Our starting design is a helical minibinder of 70 residues, and its target is a transposase IS110-like N-terminal domain-containing protein from Campylobacterales.

The target sequence is: MINCIGLDISKKLIAVHIPINKTNIEIENNLKGIKGLYSKLNKLYKKSINNLVYIFEPTGNYSFALTKFCNEKKIKCFMINPKQFLNFSKALGQRNKTNLIDA

The binder begins as: QSLIGLLVALIEHAQDGDERGMIKVVRELRRQGKNPRGVLRFAKEFMEEENFSPESKRAVDRVEEIIERQ

Computed backbone of the complex, before any changes:
């Protein structure tokens, strides 16, 4: 079983989506926040921690701390290609392109 | 409520065989003015790349069929 964790990365914060218990949490976008997240996920997933995949869009410099931590802990990252993410929005926006902004 | 959050919820529902949970994600995507077909397509591509179970992939196919007929 693959355990997917969704991350929305911004300059100072990361919004984290944890489907197994349907929680959404917010952490600081720094090593302290990223370590705290991993500690929480270890307690939630226990032995299943080896099947984690972090899913996020690479956001340039804002994703460096997360990517570095994942490499050090050997956490699998699945980075959404920006064009693939735009295709989600574009497929939806077949009716109206302004949906990307009007949110 | 974010697109990534809904994507990972959909994937988790597919692995759990929770088709009704997947449909709730589809409905929320539509309420937000999003097209759930794009999210389902991405989920299927991700599942193929990560070697998900045939049951998980079939759950995505079934939900795609349900949406097409509505």
């Amino acid at each position: 079983m693959i355990n997917c964790i969704g991350l929305d990365i911004s300059k100072k914060l990361i919004a984290v989506h944890i489907p197994i218990n349907k929680t959404n949490i917010e952490i600081e976008n720094n090593l302290k926040g990223i370590k705290g997240l991993y500690s929480k996920l270890n307690k939630l997933y226990k032995k299943s921690i080896n099947n984690l995949v972090y899913i996020f869009e690479p956001t340039g410099n804002y994703s460096f701390a997360l990517t570095k931590f994942c490499n050090e802990k050997k956490i699998k990252c699945f980075m959404i290609n920006p064009k693939q993410f735009l295709n989600f929005s574009k497929a939806l926006g077949q009716r109206n392109k302004t949906n990307l902004i009007d949110a | 409520q974010s697109l990534i959050g809904l994507l990972v919820a959909l994937i988790e529902h597919a692995q759990d065989g929770d088709e009704r949970g997947m449909i709730k994600v589809v409905r929320e995507l539509r309420r937000q003015g999003k097209n759930p077909r794009g999210v389902l397509r991405f989920a299927k591509e991700f599942m193929e790349e990560e070697n998900f179970s045939p049951e998980s992939k079939r759950a995505v196919d079934r939900v795609e069929e349900i949406i097409e007929r509505q």

Every structure and outcome here comes from computation, so the effects are plausible predictions that no experiment has checked.

The binder lays its first and third helices against the target's largely hydrophobic strands. From the first helix, Leu3 meets target Phe85 and Phe88, Ile4 sits on target Gly6, Asp8, Phe56 and Ile80, and Val8 lies over target Cys4, Gly6, Pro19 and Ile55. From the third, Phe42 and Phe46 rest around target Phe78. At the edges, binder Ser2 hydrogen-bonds to target Asp8 and His17, and binder Glu50 forms a salt bridge with target Lys76. We compare each candidate with the parent sequence, meaning the best design so far.

We begin with p.Glu12Ile, in the first helix, and predicted binding is weaker. The glutamate rests against target Pro19, whereas the isoleucine meets target Ile2, Val53 and Phe78, with the binder in a different pose. A new hydrophobic surface may be drawing the binder into a less favorable arrangement.

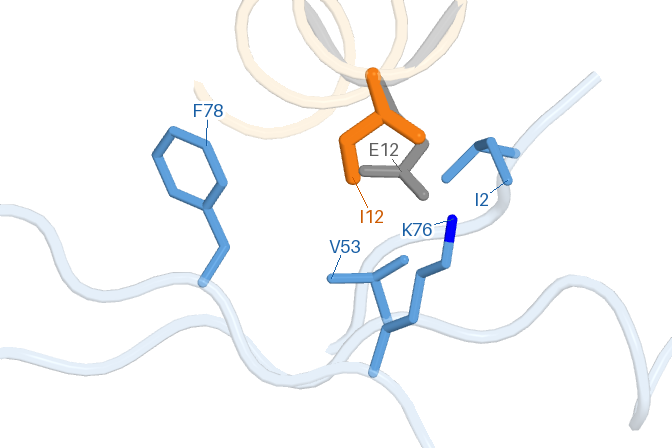
The swap p.Glu12Ile near target Ile2, Val53 and Phe78, with the old binder laid onto the new pose, the old side chain gray, the new one orange and target residues blue. In every panel, a dashed line is a polar contact in that particular model; the text goes by what most predictions agree on, which may be fewer bonds.

In the third helix, p.Phe46Ile leaves predicted binding about the same. The phenylalanine spans target Cys4, Val53, Ile55 and Phe78, and the smaller isoleucine keeps only Phe78. As the pose shifts, however, binder Leu7, Ile11 and Glu50 reach target Ile80, Cys4 and Ile2, respectively, which may make up for the loss.

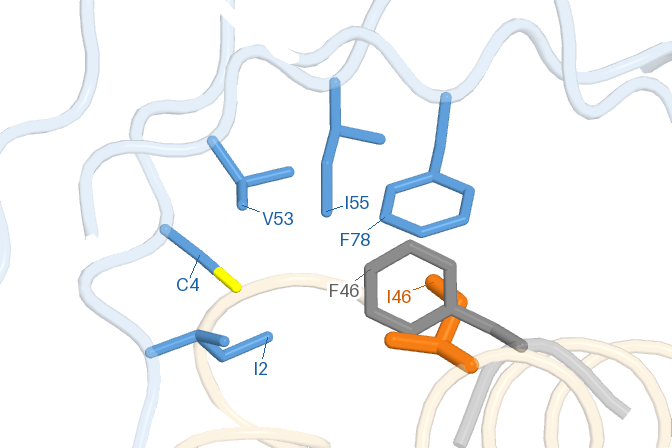
The swap p.Phe46Ile beside target Cys4, Val53, Ile55 and Phe78.

With p.Val8Thr, in the first helix, the model predicts weaker binding. Threonine keeps valine's contacts with target Cys4, Gly6 and Pro19, but loses Ile55 as the binder shifts. The two side chains are nearly the same shape, so the likely cost is a hydroxyl replacing a methyl in nonpolar surroundings.

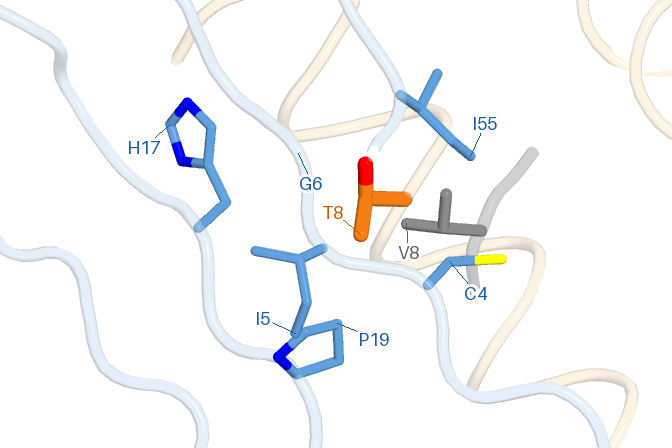
The swap p.Val8Thr among target Cys4, Gly6, Pro19 and Ile55.

Next comes p.Phe46Trp, for which predicted binding is weaker. Tryptophan touches the same target residues, Cys4, Val53, Ile55 and Phe78, and binder Ile11 even gains target Cys4. The contacts do not explain the result, though the larger ring may fit less comfortably.

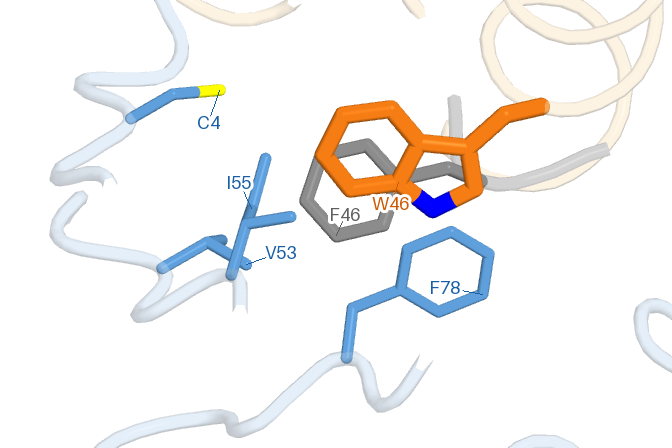
The swap p.Phe46Trp against target Cys4, Val53, Ile55 and Phe78.

At the same position, p.Phe46Gln weakens predicted binding. Glutamine retains only target Phe78, and the pose moves. Binder Leu7 gains target Ile80 and binder Ile11 gains target Ile2 and Cys4, while binder Leu3 leaves target Phe85. Isoleucine gave up the same contacts at this position without a penalty, which suggests that the polar amide is a poor match for this hydrophobic patch.

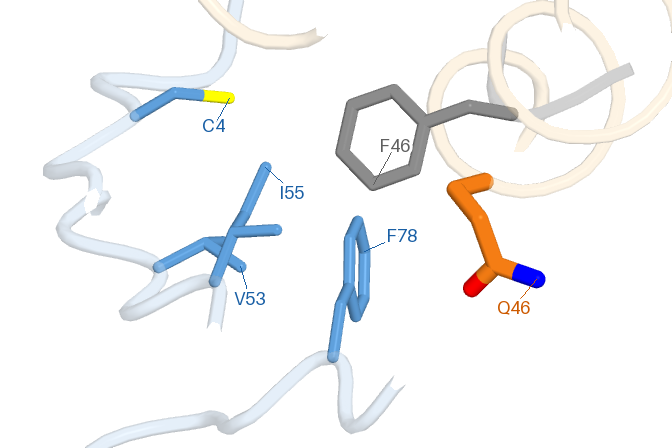
The swap p.Phe46Gln with target Cys4, Val53, Ile55 and Phe78.

The swap p.Ile11Met, in the first helix, makes little difference to predicted binding. Isoleucine only grazes target Cys4 and Ile55, while the longer methionine settles against Cys4. Either hydrophobic side chain seems acceptable here.

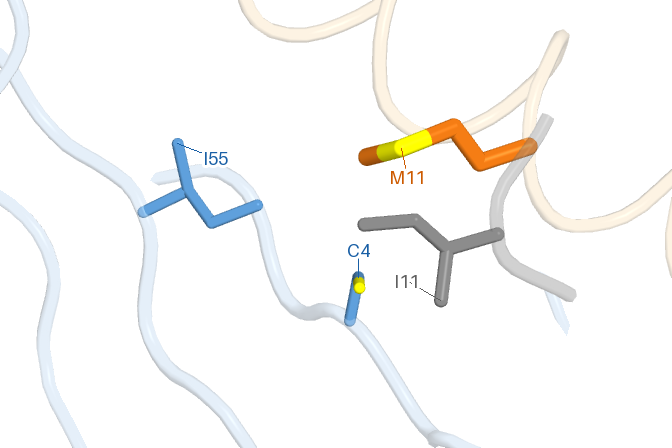
The swap p.Ile11Met next to target Cys4 and Ile55.

For p.Val8Phe, predicted binding is far weaker. The model finds no reliable placement for this candidate, so we have no new contacts to read. Valine lies close over the target's strands at Cys4, Gly6 and Ile55, and there is probably no room for an aromatic ring.

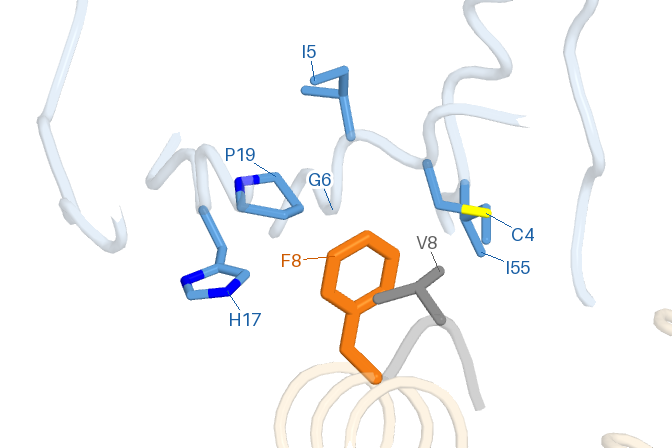
The swap p.Val8Phe with target Cys4, Gly6, His17, Pro19 and Ile55.

In a binder loop, p.Asn35Asp leaves predicted binding essentially unchanged. The pose shifts, but neither asparagine nor aspartate makes lasting contact with the target, so the added negative charge apparently has little to act on.

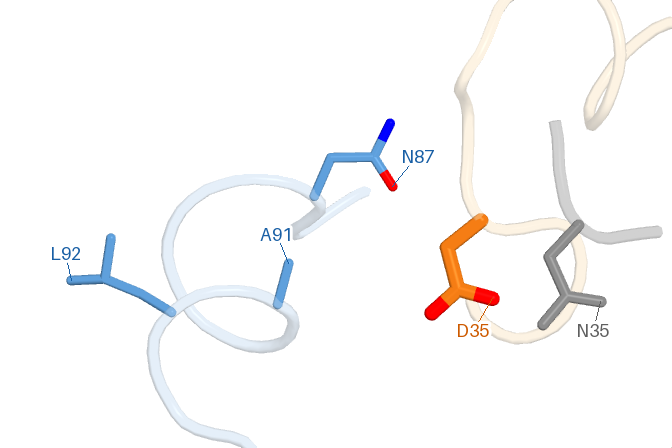
The swap p.Asn35Asp with target Asn87, Ala91 and Leu92.

Our next candidate carries p.Gln15Trp, in the first helix, and its predicted binding is weaker. Both side chains lie against target Met1 and Ile2, but only glutamine hydrogen-bonds to the backbone of Ile2. The binder shifts, and its Ser2, Val8 and Phe52 lose target His17, Cys4 and Ile2, respectively. The gains, including a salt bridge from binder Glu12 to target Lys22, apparently fall short. The glutamine amide may help hold this end of the helix in place.

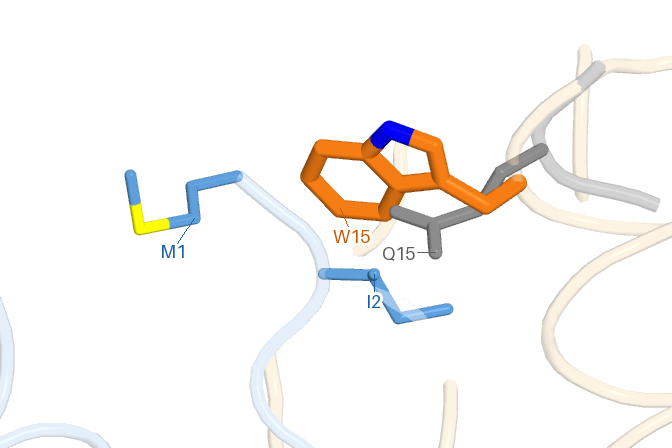
The swap p.Gln15Trp at target Met1 and Ile2, with the old binder laid onto the new pose.

With p.Gly5Ala, near the start of the first helix, predicted binding stays about level. Glycine scarcely reaches target His17, and alanine's methyl now rests on it, with a shift in pose. Alanine also generally suits a helix better, but this candidate shows no clear benefit and the parent sequence stays.

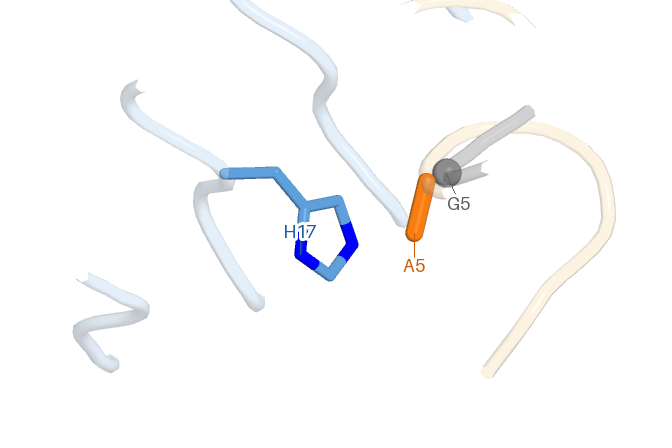
The swap p.Gly5Ala beside target His17, with the old binder laid onto the new pose.

The swap p.Val8Arg makes predicted binding far weaker. Arginine keeps target Cys4 and finds a hydrogen bond to target His17, but gives up Gly6, Pro19 and Ile55. The binder moves, picking up some hydrophobic contacts elsewhere while its Ser2 loses the bond to target His17. Taken with threonine and phenylalanine, this suggests a site that needs something both small and nonpolar.

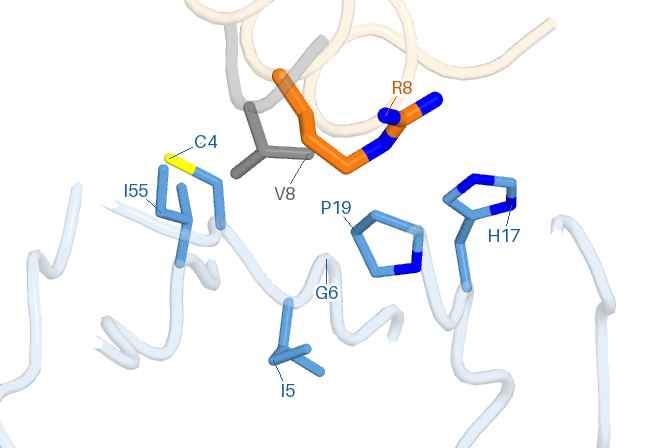
The swap p.Val8Arg among target Cys4, Gly6, His17, Pro19 and Ile55.

For p.Leu6Tyr, also in the first helix, predicted binding is much the same. Neither side chain engages the target consistently. Binder Leu7, Ile11 and Phe46 do gain target Ile80, Cys4 and Ile2, respectively, so extra contacts alone need not change the prediction.

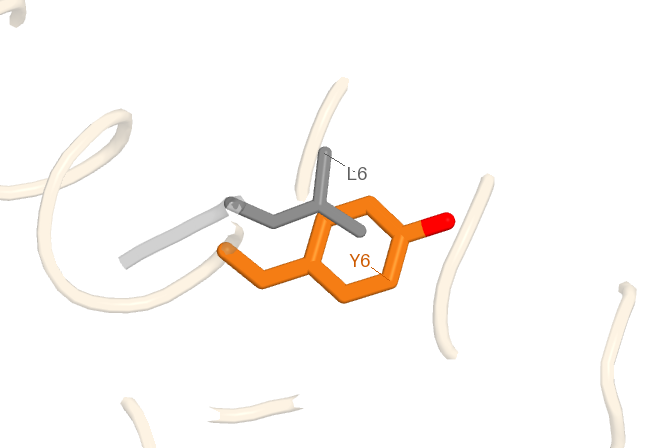
The swap p.Leu6Tyr, with no target residue close enough to be drawn.

In the third helix, p.Gly38Met makes predicted binding stronger. Glycine only brushes target Phe88, whereas methionine reaches target Pro82 and Phe85, in a loop beyond the strands. Its flexible, nonpolar side chain probably covers surface that glycine cannot. The pose adjusts: binder Arg41 joins it on target Phe85 as binder Leu3 leaves, and binder Leu7 and Ile11 gain target Ile80 and Cys4. This candidate becomes the parent sequence.

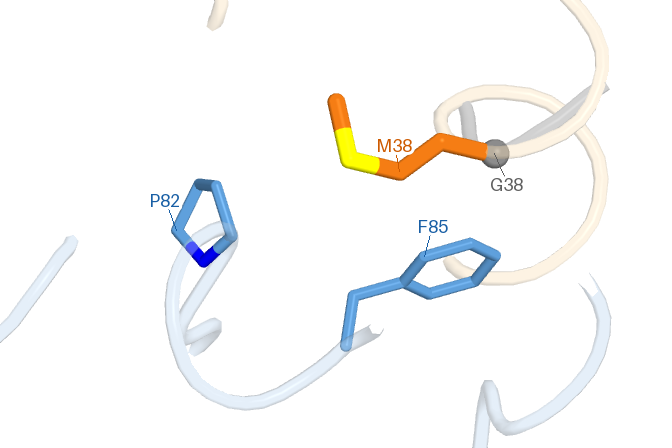
The swap p.Gly38Met at target Pro82 and Phe85, with the old binder laid onto the new pose.

On this new parent sequence we revisit p.Glu12Ile, and predicted binding is far weaker. Again the side chain trades target Pro19 for Ile2, Val53 and Phe78, and again the binder takes a different pose. Seeing this in both backgrounds supports the idea that glutamate helps specify how the binder sits.

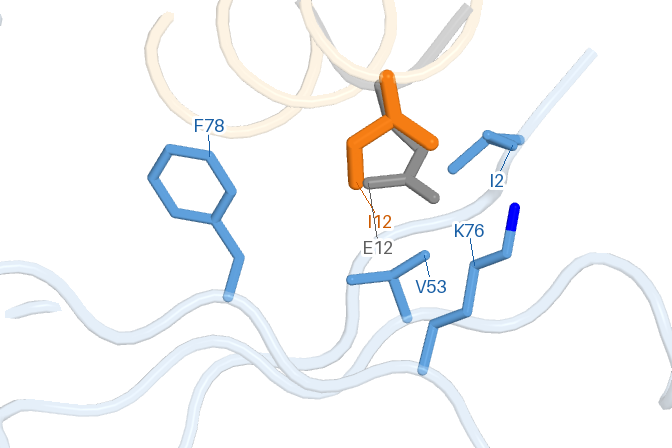
The swap p.Glu12Ile near target Ile2, Val53 and Phe78, with the old binder laid onto the new pose.

We also return to p.Gly5Ala, and this time predicted binding is stronger. Alanine once more turns a glancing touch on target His17 into a packing contact, now without moving the binder, and binder Leu3 gains target Pro82. Perhaps the pose adopted with binder Met38 already leaves the right space for a methyl. The parent sequence now carries p.Gly38Met + p.Gly5Ala.

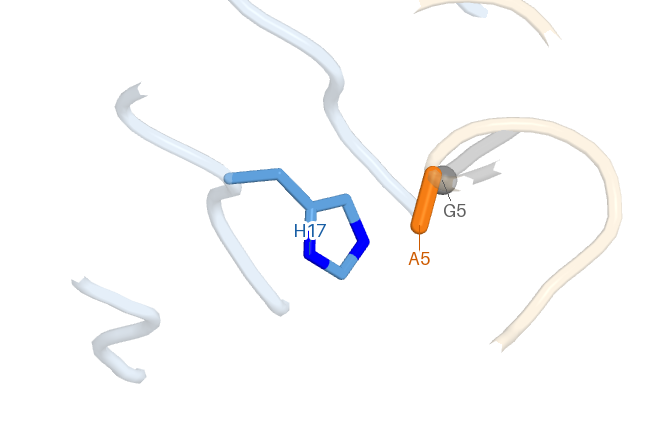
The swap p.Gly5Ala against target His17.

With p.Glu45Gln, in the third helix, predicted binding hardly changes. Glutamate and glutamine both lie against target Phe78, so the charge seems to matter little. Binder Leu3 loses target Pro82 at no clear cost, which cautions us against crediting that contact for the previous gain.

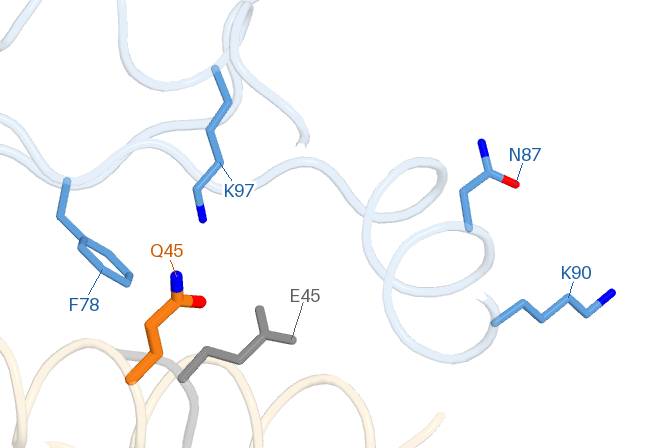
The swap p.Glu45Gln with target Phe78, Asn87, Lys90 and Lys97.

The swap p.Phe46Met gives far weaker predicted binding. In this parent sequence the phenylalanine covers target Ile2, Cys4, Val53, Ile55 and Phe78, and methionine keeps only Ile55 and Phe78. The binder shifts, so that its Met38 and Phe42 lose target Pro82 and its Arg41 loses target Phe85, although its Ile4 and Val39 gain target Ile55 and Phe85. Being hydrophobic is apparently not enough here, and the ring may also position the rest of the third helix.

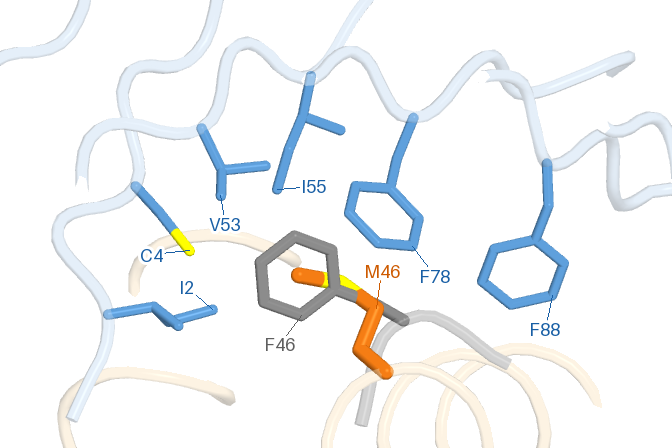
The swap p.Phe46Met among target Ile2, Cys4, Val53, Ile55 and Phe78.

The best design overall is therefore p.Gly5Ala + p.Gly38Met. Its predicted binding is far stronger than that of the starting design, and the model is confident in its interface.

Its sequence is: QSLIALLVALIEHAQDGDERGMIKVVRELRRQGKNPRMVLRFAKEFMEEENFSPESKRAVDRVEEIIERQ

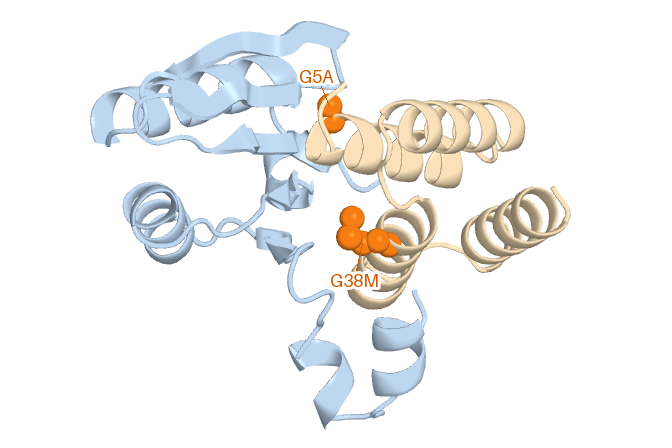
The final complex, with the target pale blue, the binder pale orange and the changed side chains, Ala5 and Met38, as orange spheres.

So what does this target want from a binder? The predictions favor a closely fitted hydrophobic core over its strands, formed by binder Ile4, Leu7, Val8, Ile11, Phe42 and Phe46. Position 8 does best with a small nonpolar side chain facing target Cys4, Pro19 and Ile55, and polar, bulky or charged replacements are to be avoided. Position 46 favors phenylalanine across target Val53, Ile55 and Phe78. Isoleucine is tolerated there in the starting background, but tryptophan, glutamine and methionine each weaken predicted binding where tried.

Around that core, the predictions favor replacing glycines that fall just short of the target: methionine at binder position 38 for target Pro82 and Phe85 and, with that in place, alanine at position 5 for target His17. At the rim, they favor keeping binder Glu12 by target Pro19 and binder Gln15 on the backbone of target Ile2, over the more hydrophobic alternatives tried. The polar links from binder Ser2 and Glu50 persist, though neither position is tested directly, and the swaps at binder positions 6, 11, 35 and 45 change little. Above all, the predictions favor side chains that fill an available gap while preserving the fit of both helices.